Engineer: How does an antibody grip a helical surface where greasy side chains lie among charged ones? The target is an aspartyl-phosphate phosphatase of the Spo0E family, from Bacillales.

Target sequence: MIGILINDMEQKEMQYLIKREMDEILFDLKDERIDHIVKRAMEERYKILFSLFKRVASPNDCLKYMRNSQCNEQKG

Starting antibody Fv: VH: QITLKESGPTLVKPTQTLTLTCTFSGFSVGGFFSIASWIRQPPGKALEWLALIMGGDVEVNNPSLKSRLTVTKDTSKNQVVLTMTNMDPVDTATYYCARLNAYIGFDYWGQGTLVTVSS VL: DIQMTQSPSSLSTSVGDRVTITCRASQGISKGLAWYQQKPGKAPKLLIYEASSLQSGVASRFSGSGSGTDFTFTISSLQPEDVATYFCQQNNNLPLTFGQGTKLEIK

Modelled complex:
């Protein structure tokens, strides 16, 4: 386990960068042309990013990134 | 098929601690994106959001009740537990558990359980 | 906290009539609004999400519109089974908050 000390501006920048990466993954997960194995790897990366995000972001912002991709939901 | 069921006492005395359990079927509360929530409705009144638990271990409580509420998961039993301390007659309500989908809202609800707080 | 104000508090109308219910948020919530139907003794049922999207299995006579602070819920042609209390709920900001409801009756 590695701890770091960051200031308010660094915290805001970390939130921005992590949000941007998570948004890109969510966008790519909607692309039906991407192979299932690749999408599974993207989902695992998303979970790591979210684990970092919850350490620096508000619960309200965390809630907004707790969504399944609407493209990944299987009907019955 | 996704179903939720509340269980626990229907009558508690003032000052006692309420413990309610929500059992999920057809859906895992242990999933990374799973959000479970508790909501109550006093008789004839509006719904009040109590708490949610997300991201494995992130509990968020309504600030008006924060010191009284605890929400925990038991993923092995697929259950979510609400604990509410120091019950008072004004806490008499139907208590619901619900699944929250972050973009959609509360898409699945339990049937609710009426909890009466009186001497 | 974001307060949700519904109007009217109750209304009575005839089968086949168009019903309109409004919901106003005390601050902007983008499209983070849901509409629910609740019948006596039952849990709420989600009808509309993201202000205007119809939940699966919900009749097409139900619709929603709006963004920001002002939202509208519509039943295009009231049916006898639509007698219930309807309410909005915002899910844009914690704490999550509900409107106080609109009781709909058939005269």
């Amino acid at each position: 386990m590695i701890g770091i000390l960051i200031n308010d501006m660094e915290q805001k920048e970390m939130q921005y960068l992590i949000k941007r990466e998570m948004d890109e993954i969510l966008f790519d997960l909607k692309d039906e042309r991407i192979d299932h194995i690749v999408k599974r790897a993207m989902e695992e990366r998303y979970k790591i990013l979210f684990s970092l995000f919850k350490r620096v972001a508000s619960p309200n912002d965390c809630l907004k990134y707790m969504r399944n991709s609407q493209c990944n939901e299987q009907k019955g | 098929q996704i179903t939720l069921k509340e269980s626990g006492p229907t009558l508690v005395k003032p000052t006692q601690t309420l413990t309610l359990t929500c059992t999920f079927s057809g859906f895992s509360v242990g999933g990374f994106f799973s959000i479970a929530s508790w909501i109550r409705q006093p008789p004839g009144k509006a719904l009040e959001w109590l708490a949610l638990i997300m991201g494995g271990d992130v509990e968020v409580n309504n600030p008006s009740l924060k010191s009284r509420l605890t929400v925990t998961k038991d993923t092995s039993k697929n259950q979510v537990v609400l604990t509410m301390t120091n019950m008072d007659p004004v806490d008499t309500a139907t208590y619901y558990c619900a699944r929250l989908n972050a973009y959609i809202g509360f898409d699945y609800w339990g049937q609710g359980t009426l909890v009466t707080v009186s001497s | 906290d974001i307060q949700m104000t519904q109007s009217p508090s109750s209304l009575s109308t005839s089968v086949g009539d168009r019903v309109t219910i409004t919901c106003r948020a005390s601050q902007g919530i983008s499209k983070g609004l849901a509409w629910y139907q609740q019948k006596p003794g039952k849990a709420p049922k989600l009808l509309i999400y993201e202000a205007s999207s119809l939940q699966s299995g919900v009749a097409s006579r139900f619709s929603g519109s709006g963004s920001g602070t002002d939202f509208t819920f519509t039943i295009s042609s009231l049916q006898p089974e639509d007698v219930a209390t309807y309410f909005c709920q915002q899910n844009n900001n914690l704490p999550l908050t509900f409107g106080q409801g609109t009781k709909l009756e058939i005269k």

Analyst: It has to cover the nonpolar parts without stranding a charge away from water. Every structure here is a computed model, and every outcome is a prediction from those models, not a measurement. H: and L: mark the antibody's heavy and light chains, target residues have no prefix, and numbering is sequential along each chain.

Engineer: Take H:F33L/A102K/Y103R. At the start, H:Phe33 lies against Tyr46, Met66, Arg67 and Asn68, H:Ala102 touches Leu63, and H:Tyr103 hydrogen-bonds to Arg67.

Analyst: This mutant is far less likely to bind, by the model, and has no reliable pose. New positive charges near Arg67 may be responsible, though the substitutions cannot be separated. The start remains the template, the best design so far.

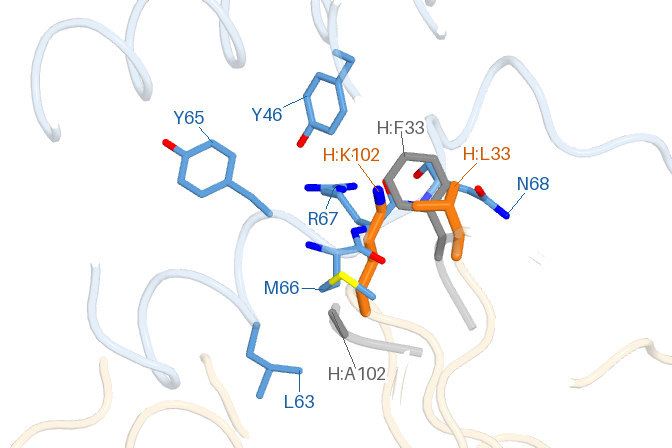
H:F33L/A102K laid onto the template's pose near Tyr46, Leu63 and Arg67, with old side chains gray, new ones orange and target residues blue. Each close-up shows one of several predicted models, with close polar atoms joined by dashes; a bond that most other predictions lack is treated as absent in the text.

Engineer: What about H:V58Y, in CDR-H2? The valine only grazes Lys54.

Analyst: It is predicted to boost binding greatly and becomes the template. H:Tyr58 rests against Phe50, Lys54 and Cys62, while H:Phe32 gains Tyr46 and Met66. The ring probably covers nonpolar surface that valine cannot reach.

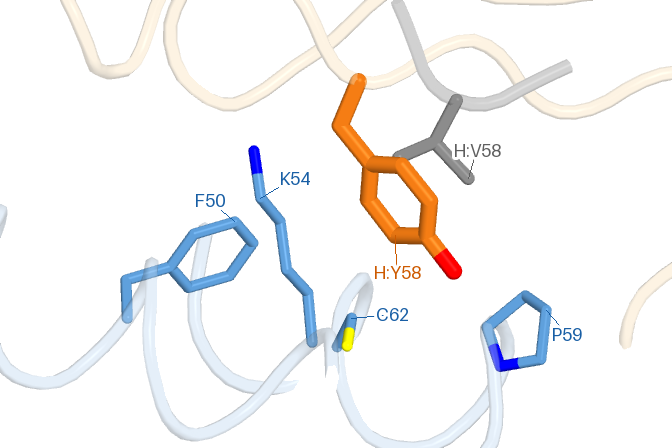
H:V58Y with the target's Phe50, Lys54 and Cys62.

Engineer: In the same loop, H:Met54 touches Cys62, Leu63 and Met66. How does H:M54W fare?

Analyst: It is far inferior by the score. Tryptophan meets Tyr46, Phe50 and Met66 and hydrogen-bonds to the Arg67 backbone, but the antibody shifts, and H:Phe32 and H:Phe33 lose Met66. The indole seems too bulky for the existing fit.

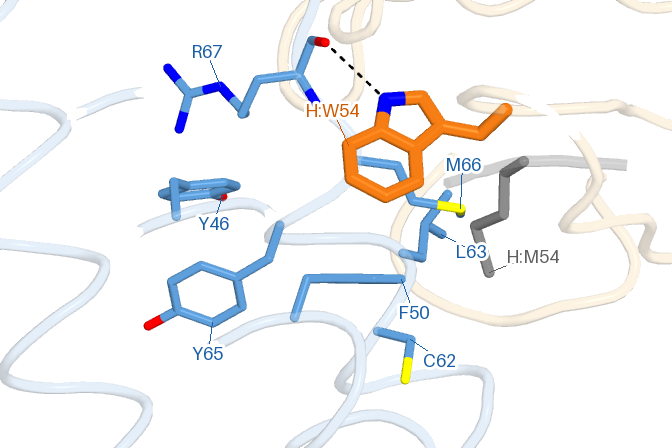
H:M54W with the target's Tyr46, Phe50, Met66 and Arg67.

Engineer: And H:F32Y/D57N/A102K? H:Phe32 contacts Tyr46, Lys47, Phe50 and Met66, H:Asp57 forms a salt bridge with Lys54, and H:Ala102 sits against Met66 and Arg67.

Analyst: The combination is predicted to be very harmful, and no dependable pose emerges. Removing an acid and adding a lysine plausibly suits this basic patch poorly, but no single substitution can be blamed.

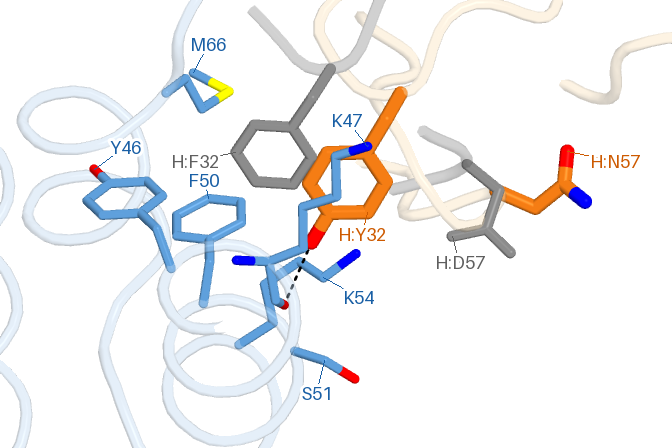
H:F32Y/D57N with the target's Tyr46, Lys47, Phe50 and Lys54.

Engineer: H:Gly55 just brushes Phe50 and Met66. What does H:G55P do?

Analyst: It is predicted to be harmless but no improvement, so the template stays. Proline settles against both residues, while the pose shifts and H:Phe32 trades Lys47, Phe50 and Met66 for Leu26, Leu29 and Glu43. The gains and losses may cancel.

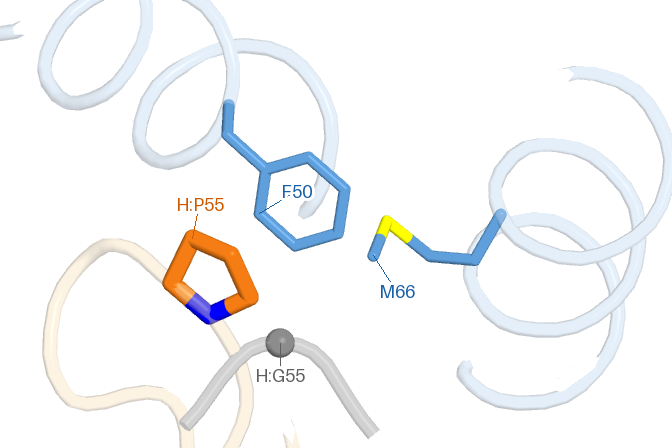
H:G55P with the target's Phe50 and Met66.

Engineer: Consider H:Y58E with L:N92Y/L94S. H:Tyr58 covers Phe50, Lys54 and Cys62, and L:Asn92 skims Asn60 and Lys64. L:Leu94 contacts Pro59, Asn60 and Leu63, with a backbone hydrogen bond to Asn60.

Analyst: Together they are predicted to impair binding severely, and the antibody cannot be placed with confidence. Two groups that cover nonpolar surface give way to charged or polar ones, a likely cost, though each substitution's share is unknown.

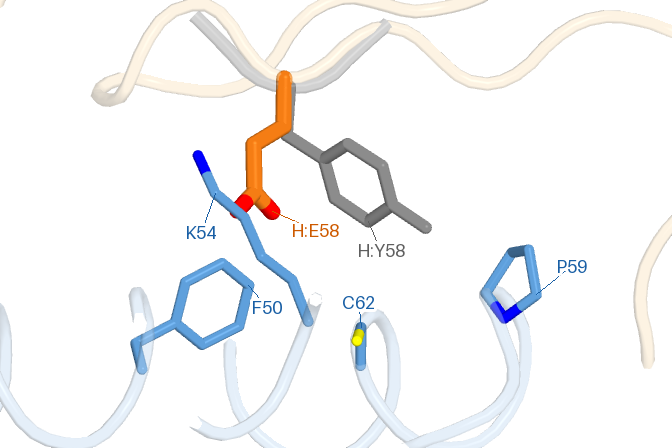
H:Y58E laid onto the template's pose near the target's Phe50, Lys54 and Cys62.

Engineer: What if H:M54V shortens the methionine lying against Cys62, Leu63 and Met66?

Analyst: That is predicted to diminish binding. Valine keeps Met66 and picks up Phe50 but loses Cys62 and Leu63, and the pose moves. Since tryptophan also fares badly, methionine's slender, flexible shape may be what matters.

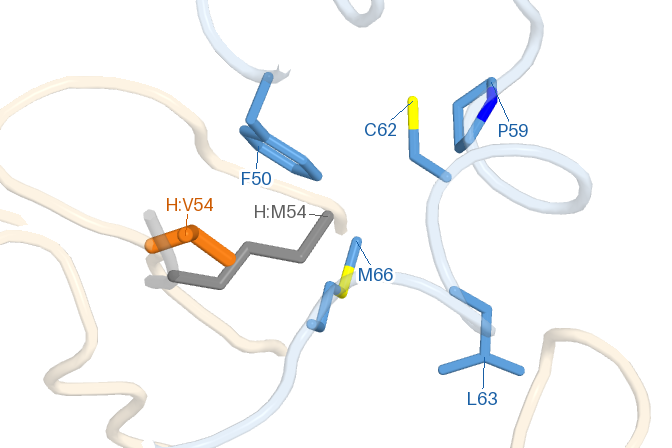
H:M54V with the target's Phe50, Cys62, Leu63 and Met66.

Engineer: H:F33L/M54F/A102S changes that methionine too, along with H:Phe33, now on Tyr46, Met66, Asn68 and Cys71, and H:Ala102, on Met66 and Arg67.

Analyst: By the model, this mutant is much less likely to bind. In a shifted pose, H:Leu33 touches Tyr46, Arg67 and Asn68, H:Phe54 meets Phe50 and Met66, and H:Ser102 moves to Leu63. A rigid ring at H:54 or a hydroxyl at H:102 could each disturb the fit.

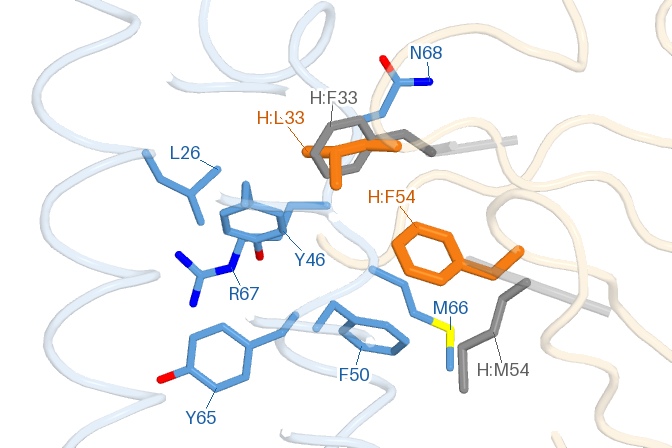
H:F33L/M54F with the target's Tyr46, Phe50, Met66 and Arg67.

Engineer: In CDR-H1, H:F32L removes the ring touching Tyr46, Lys47, Phe50 and Met66. What follows?

Analyst: It is predicted to improve binding and joins H:V58Y in the template. Leucine contacts Glu43, Tyr46 and Lys47. As the pose shifts, H:Phe33 leaves Tyr46, Met66 and Asn68 for Leu26, Ser69 and a backbone hydrogen bond to Gln70. The smaller side chain may let the loop seat better.

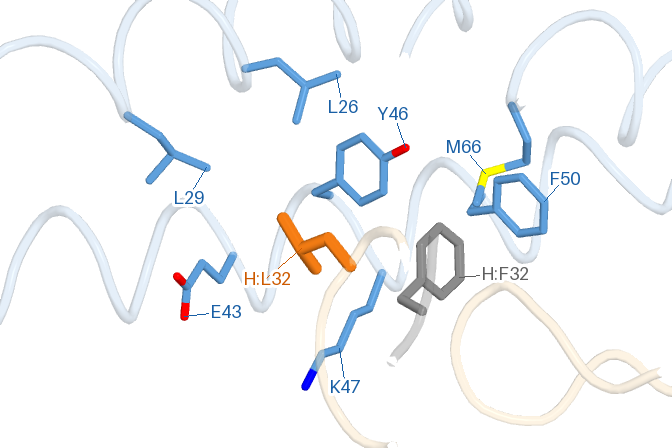
H:F32L with the target's Glu43, Tyr46, Lys47 and Phe50.

Engineer: H:Tyr103, in CDR-H3, now lies along Arg67, Gln70, Cys71 and Gln74. How about H:Y103E?

Analyst: The mutant is inferior by the score. Glutamate hardly reaches Arg67, Gln70 and Cys71, and H:Leu32 loses Glu43 and Lys47. An opposite charge near the arginine apparently cannot replace a broad ring.

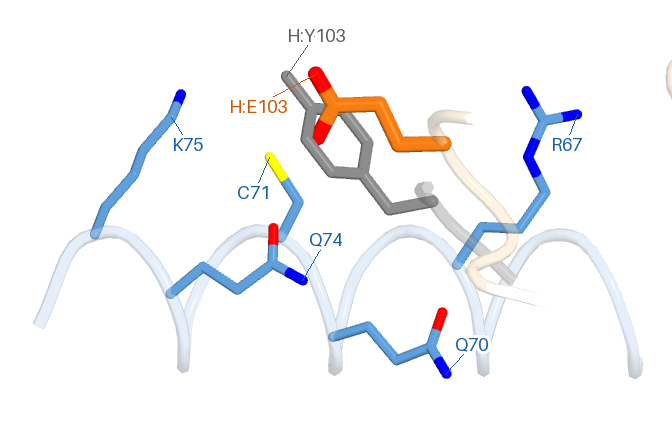
H:Y103E with the target's Arg67, Gln70, Cys71 and Gln74.

Engineer: Take H:F33L with L:G32N/N91L. H:Phe33 touches Leu26, Ser69, Gln70 and Glu73. L:Gly32, in CDR-L1, has no consistent contact, and L:Asn91, in CDR-L3, makes a backbone hydrogen bond to Arg67.

Analyst: The set is predicted to be helpful, and all three enter the template. H:Leu33 keeps Leu26, Glu73 and the backbone bond to Gln70. L:Asn32 reaches Arg67, and L:Leu91 retains its bond, which needs no particular side chain. Fuller coverage of Arg67 may contribute, but the credit belongs to the group.

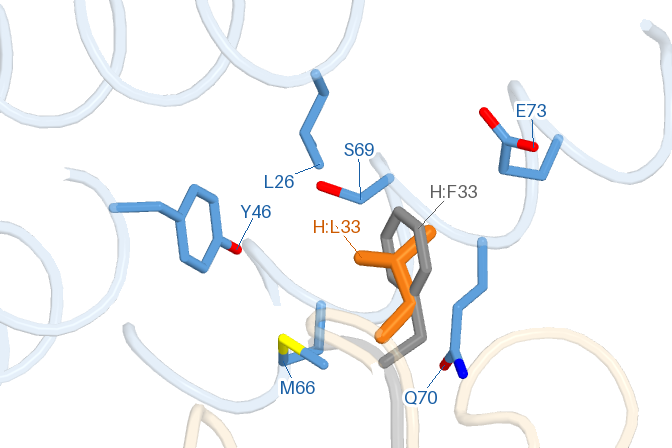
H:F33L with the target's Leu26, Gln70 and Glu73.

Engineer: H:Ala102 sits against Met66 and Arg67, with backbone hydrogen bonds to Arg67 and Gln70. What does H:A102S do alone?

Analyst: It is predicted to diminish binding sharply, leaving no trustworthy pose. Serine adds only a hydroxyl, which suggests a snug site with no room or bonding partner for it.

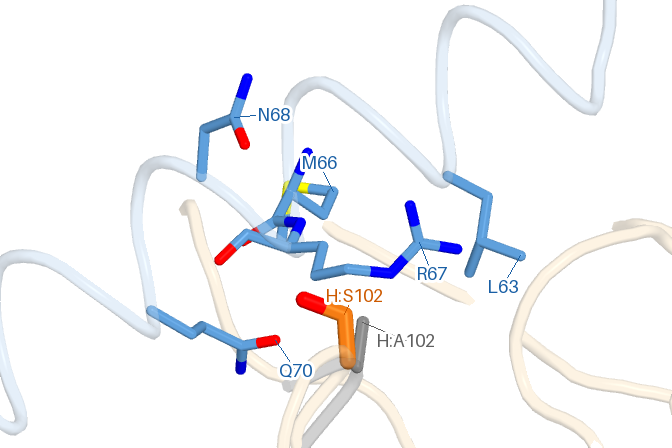
H:A102S laid onto the template's pose near the target's Met66, Arg67 and Gln70.

Engineer: And H:Y103W, where tyrosine contacts Arg67, Cys71 and Gln74?

Analyst: The mutant is about level by the score, so tyrosine stays. Tryptophan keeps those partners and adds Lys75, while H:Ala102 exchanges Met66 for Leu63. Either aromatic ring seems to supply enough surface.

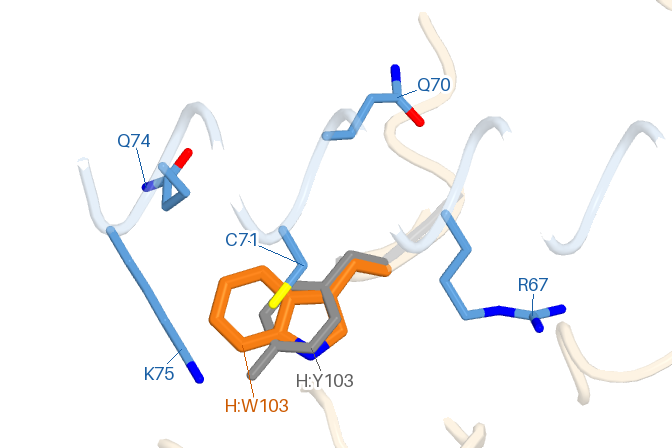
H:Y103W with the target's Arg67, Cys71, Gln74 and Lys75.

Engineer: What happens when H:Y58A trims the side chain on Phe50, Lys54 and Cys62?

Analyst: That is predicted to impair binding. Alanine still touches Phe50 and Lys54 but loses Cys62, and a new backbone hydrogen bond from H:Glu59 to Lys54 does not compensate. Like valine, alanine probably covers too little.

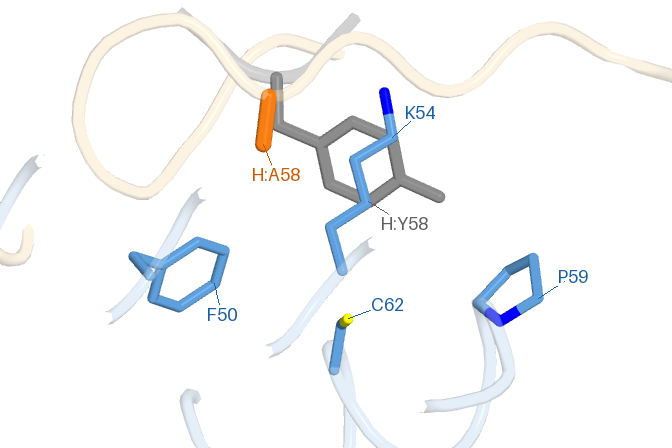
H:Y58A with the target's Phe50, Lys54 and Cys62.

Engineer: How does H:G55W/A102T with L:N93F compare? H:Gly55 grazes Phe50, H:Ala102 engages Met66, Arg67 and Gln70, and L:Asn93 rests on Asn60.

Analyst: It is far less likely to bind, by the model. H:Trp55 reaches Lys47, H:Thr102 contacts Leu63, Met66 and Arg67 but lacks the bond to Gln70, and L:Phe93 only skims Asn60 and Leu63. Both CDR-H1 leucines lose Leu26. The serine result makes threonine a suspect, although either new ring could also interfere.

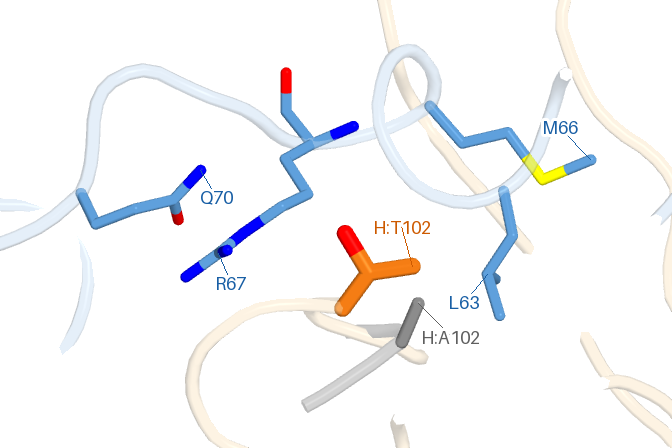
H:A102T with the target's Leu63, Met66, Arg67 and Gln70.

Engineer: L:Asn32 lies against Arg67. What about L:N32L?

Analyst: Predicted binding is essentially unchanged, and the template stays. Leucine also contacts Arg67, so the amide appears dispensable. Nearby, L:Asn92 loses its backbone bond to Arg67, perhaps offset by added heavy-chain contacts.

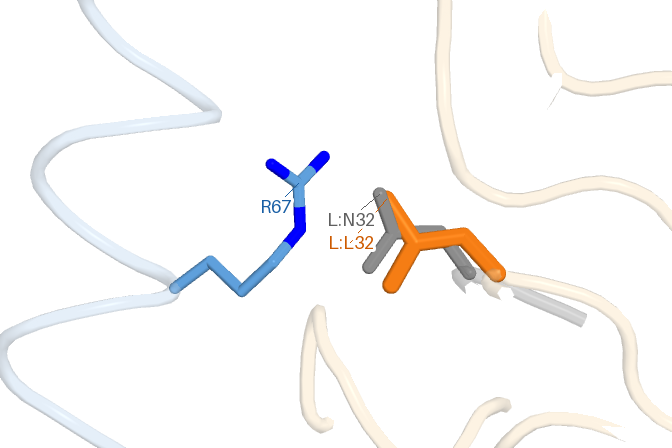
L:N32L with the target's Arg67.

Engineer: Which design ranks highest overall?

Analyst: The one carrying H:F32L/F33L/V58Y and L:G32N/N91L. It is far superior to the start by the score, and its interface is modelled with confidence.

Its sequence: VH: QITLKESGPTLVKPTQTLTLTCTFSGFSVGGLLSIASWIRQPPGKALEWLALIMGGDYEVNNPSLKSRLTVTKDTSKNQVVLTMTNMDPVDTATYYCARLNAYIGFDYWGQGTLVTVSS VL: DIQMTQSPSSLSTSVGDRVTITCRASQGISKNLAWYQQKPGKAPKLLIYEASSLQSGVASRFSGSGSGTDFTFTISSLQPEDVATYFCQQLNNLPLTFGQGTKLEIK

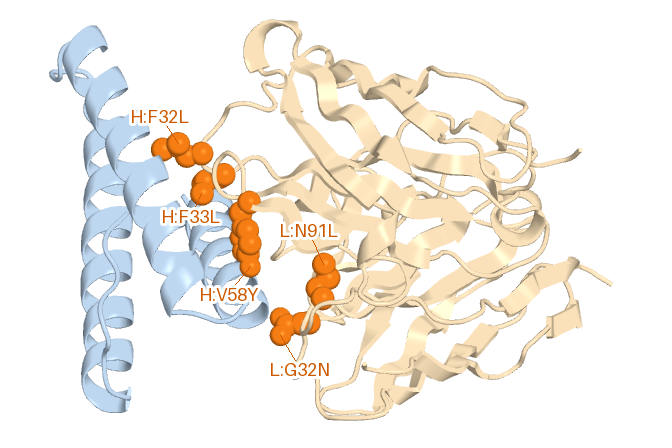
The whole final complex, target pale blue and antibody pale orange, with side chains that differ from the start as orange spheres.

Engineer: So what does this target want from a binder?

Analyst: The predictions favor nonpolar side chains sized to each spot. Over Phe50 and Cys62, that means flexible methionine at H:54 and tyrosine at H:58, which also covers Lys54. Leucine is preferred to phenylalanine at H:32, and together with H:Leu33 it reaches Leu26. H:Ile35 covers Met66, and L:Leu94 covers Pro59 and Leu63.

Around Arg67, they favor alanine at H:102 and an aromatic ring at H:103, with either asparagine or leucine at L:32. Backbone hydrogen bonds from H:Ala102, L:Leu91 and L:Asn92 hold that arginine in the model.

They argue against tryptophan or valine at H:54, a small residue at H:58 and glutamate at H:103. Replacing H:Ala102 looks especially risky, since every mutant that does so is predicted to bind far less well.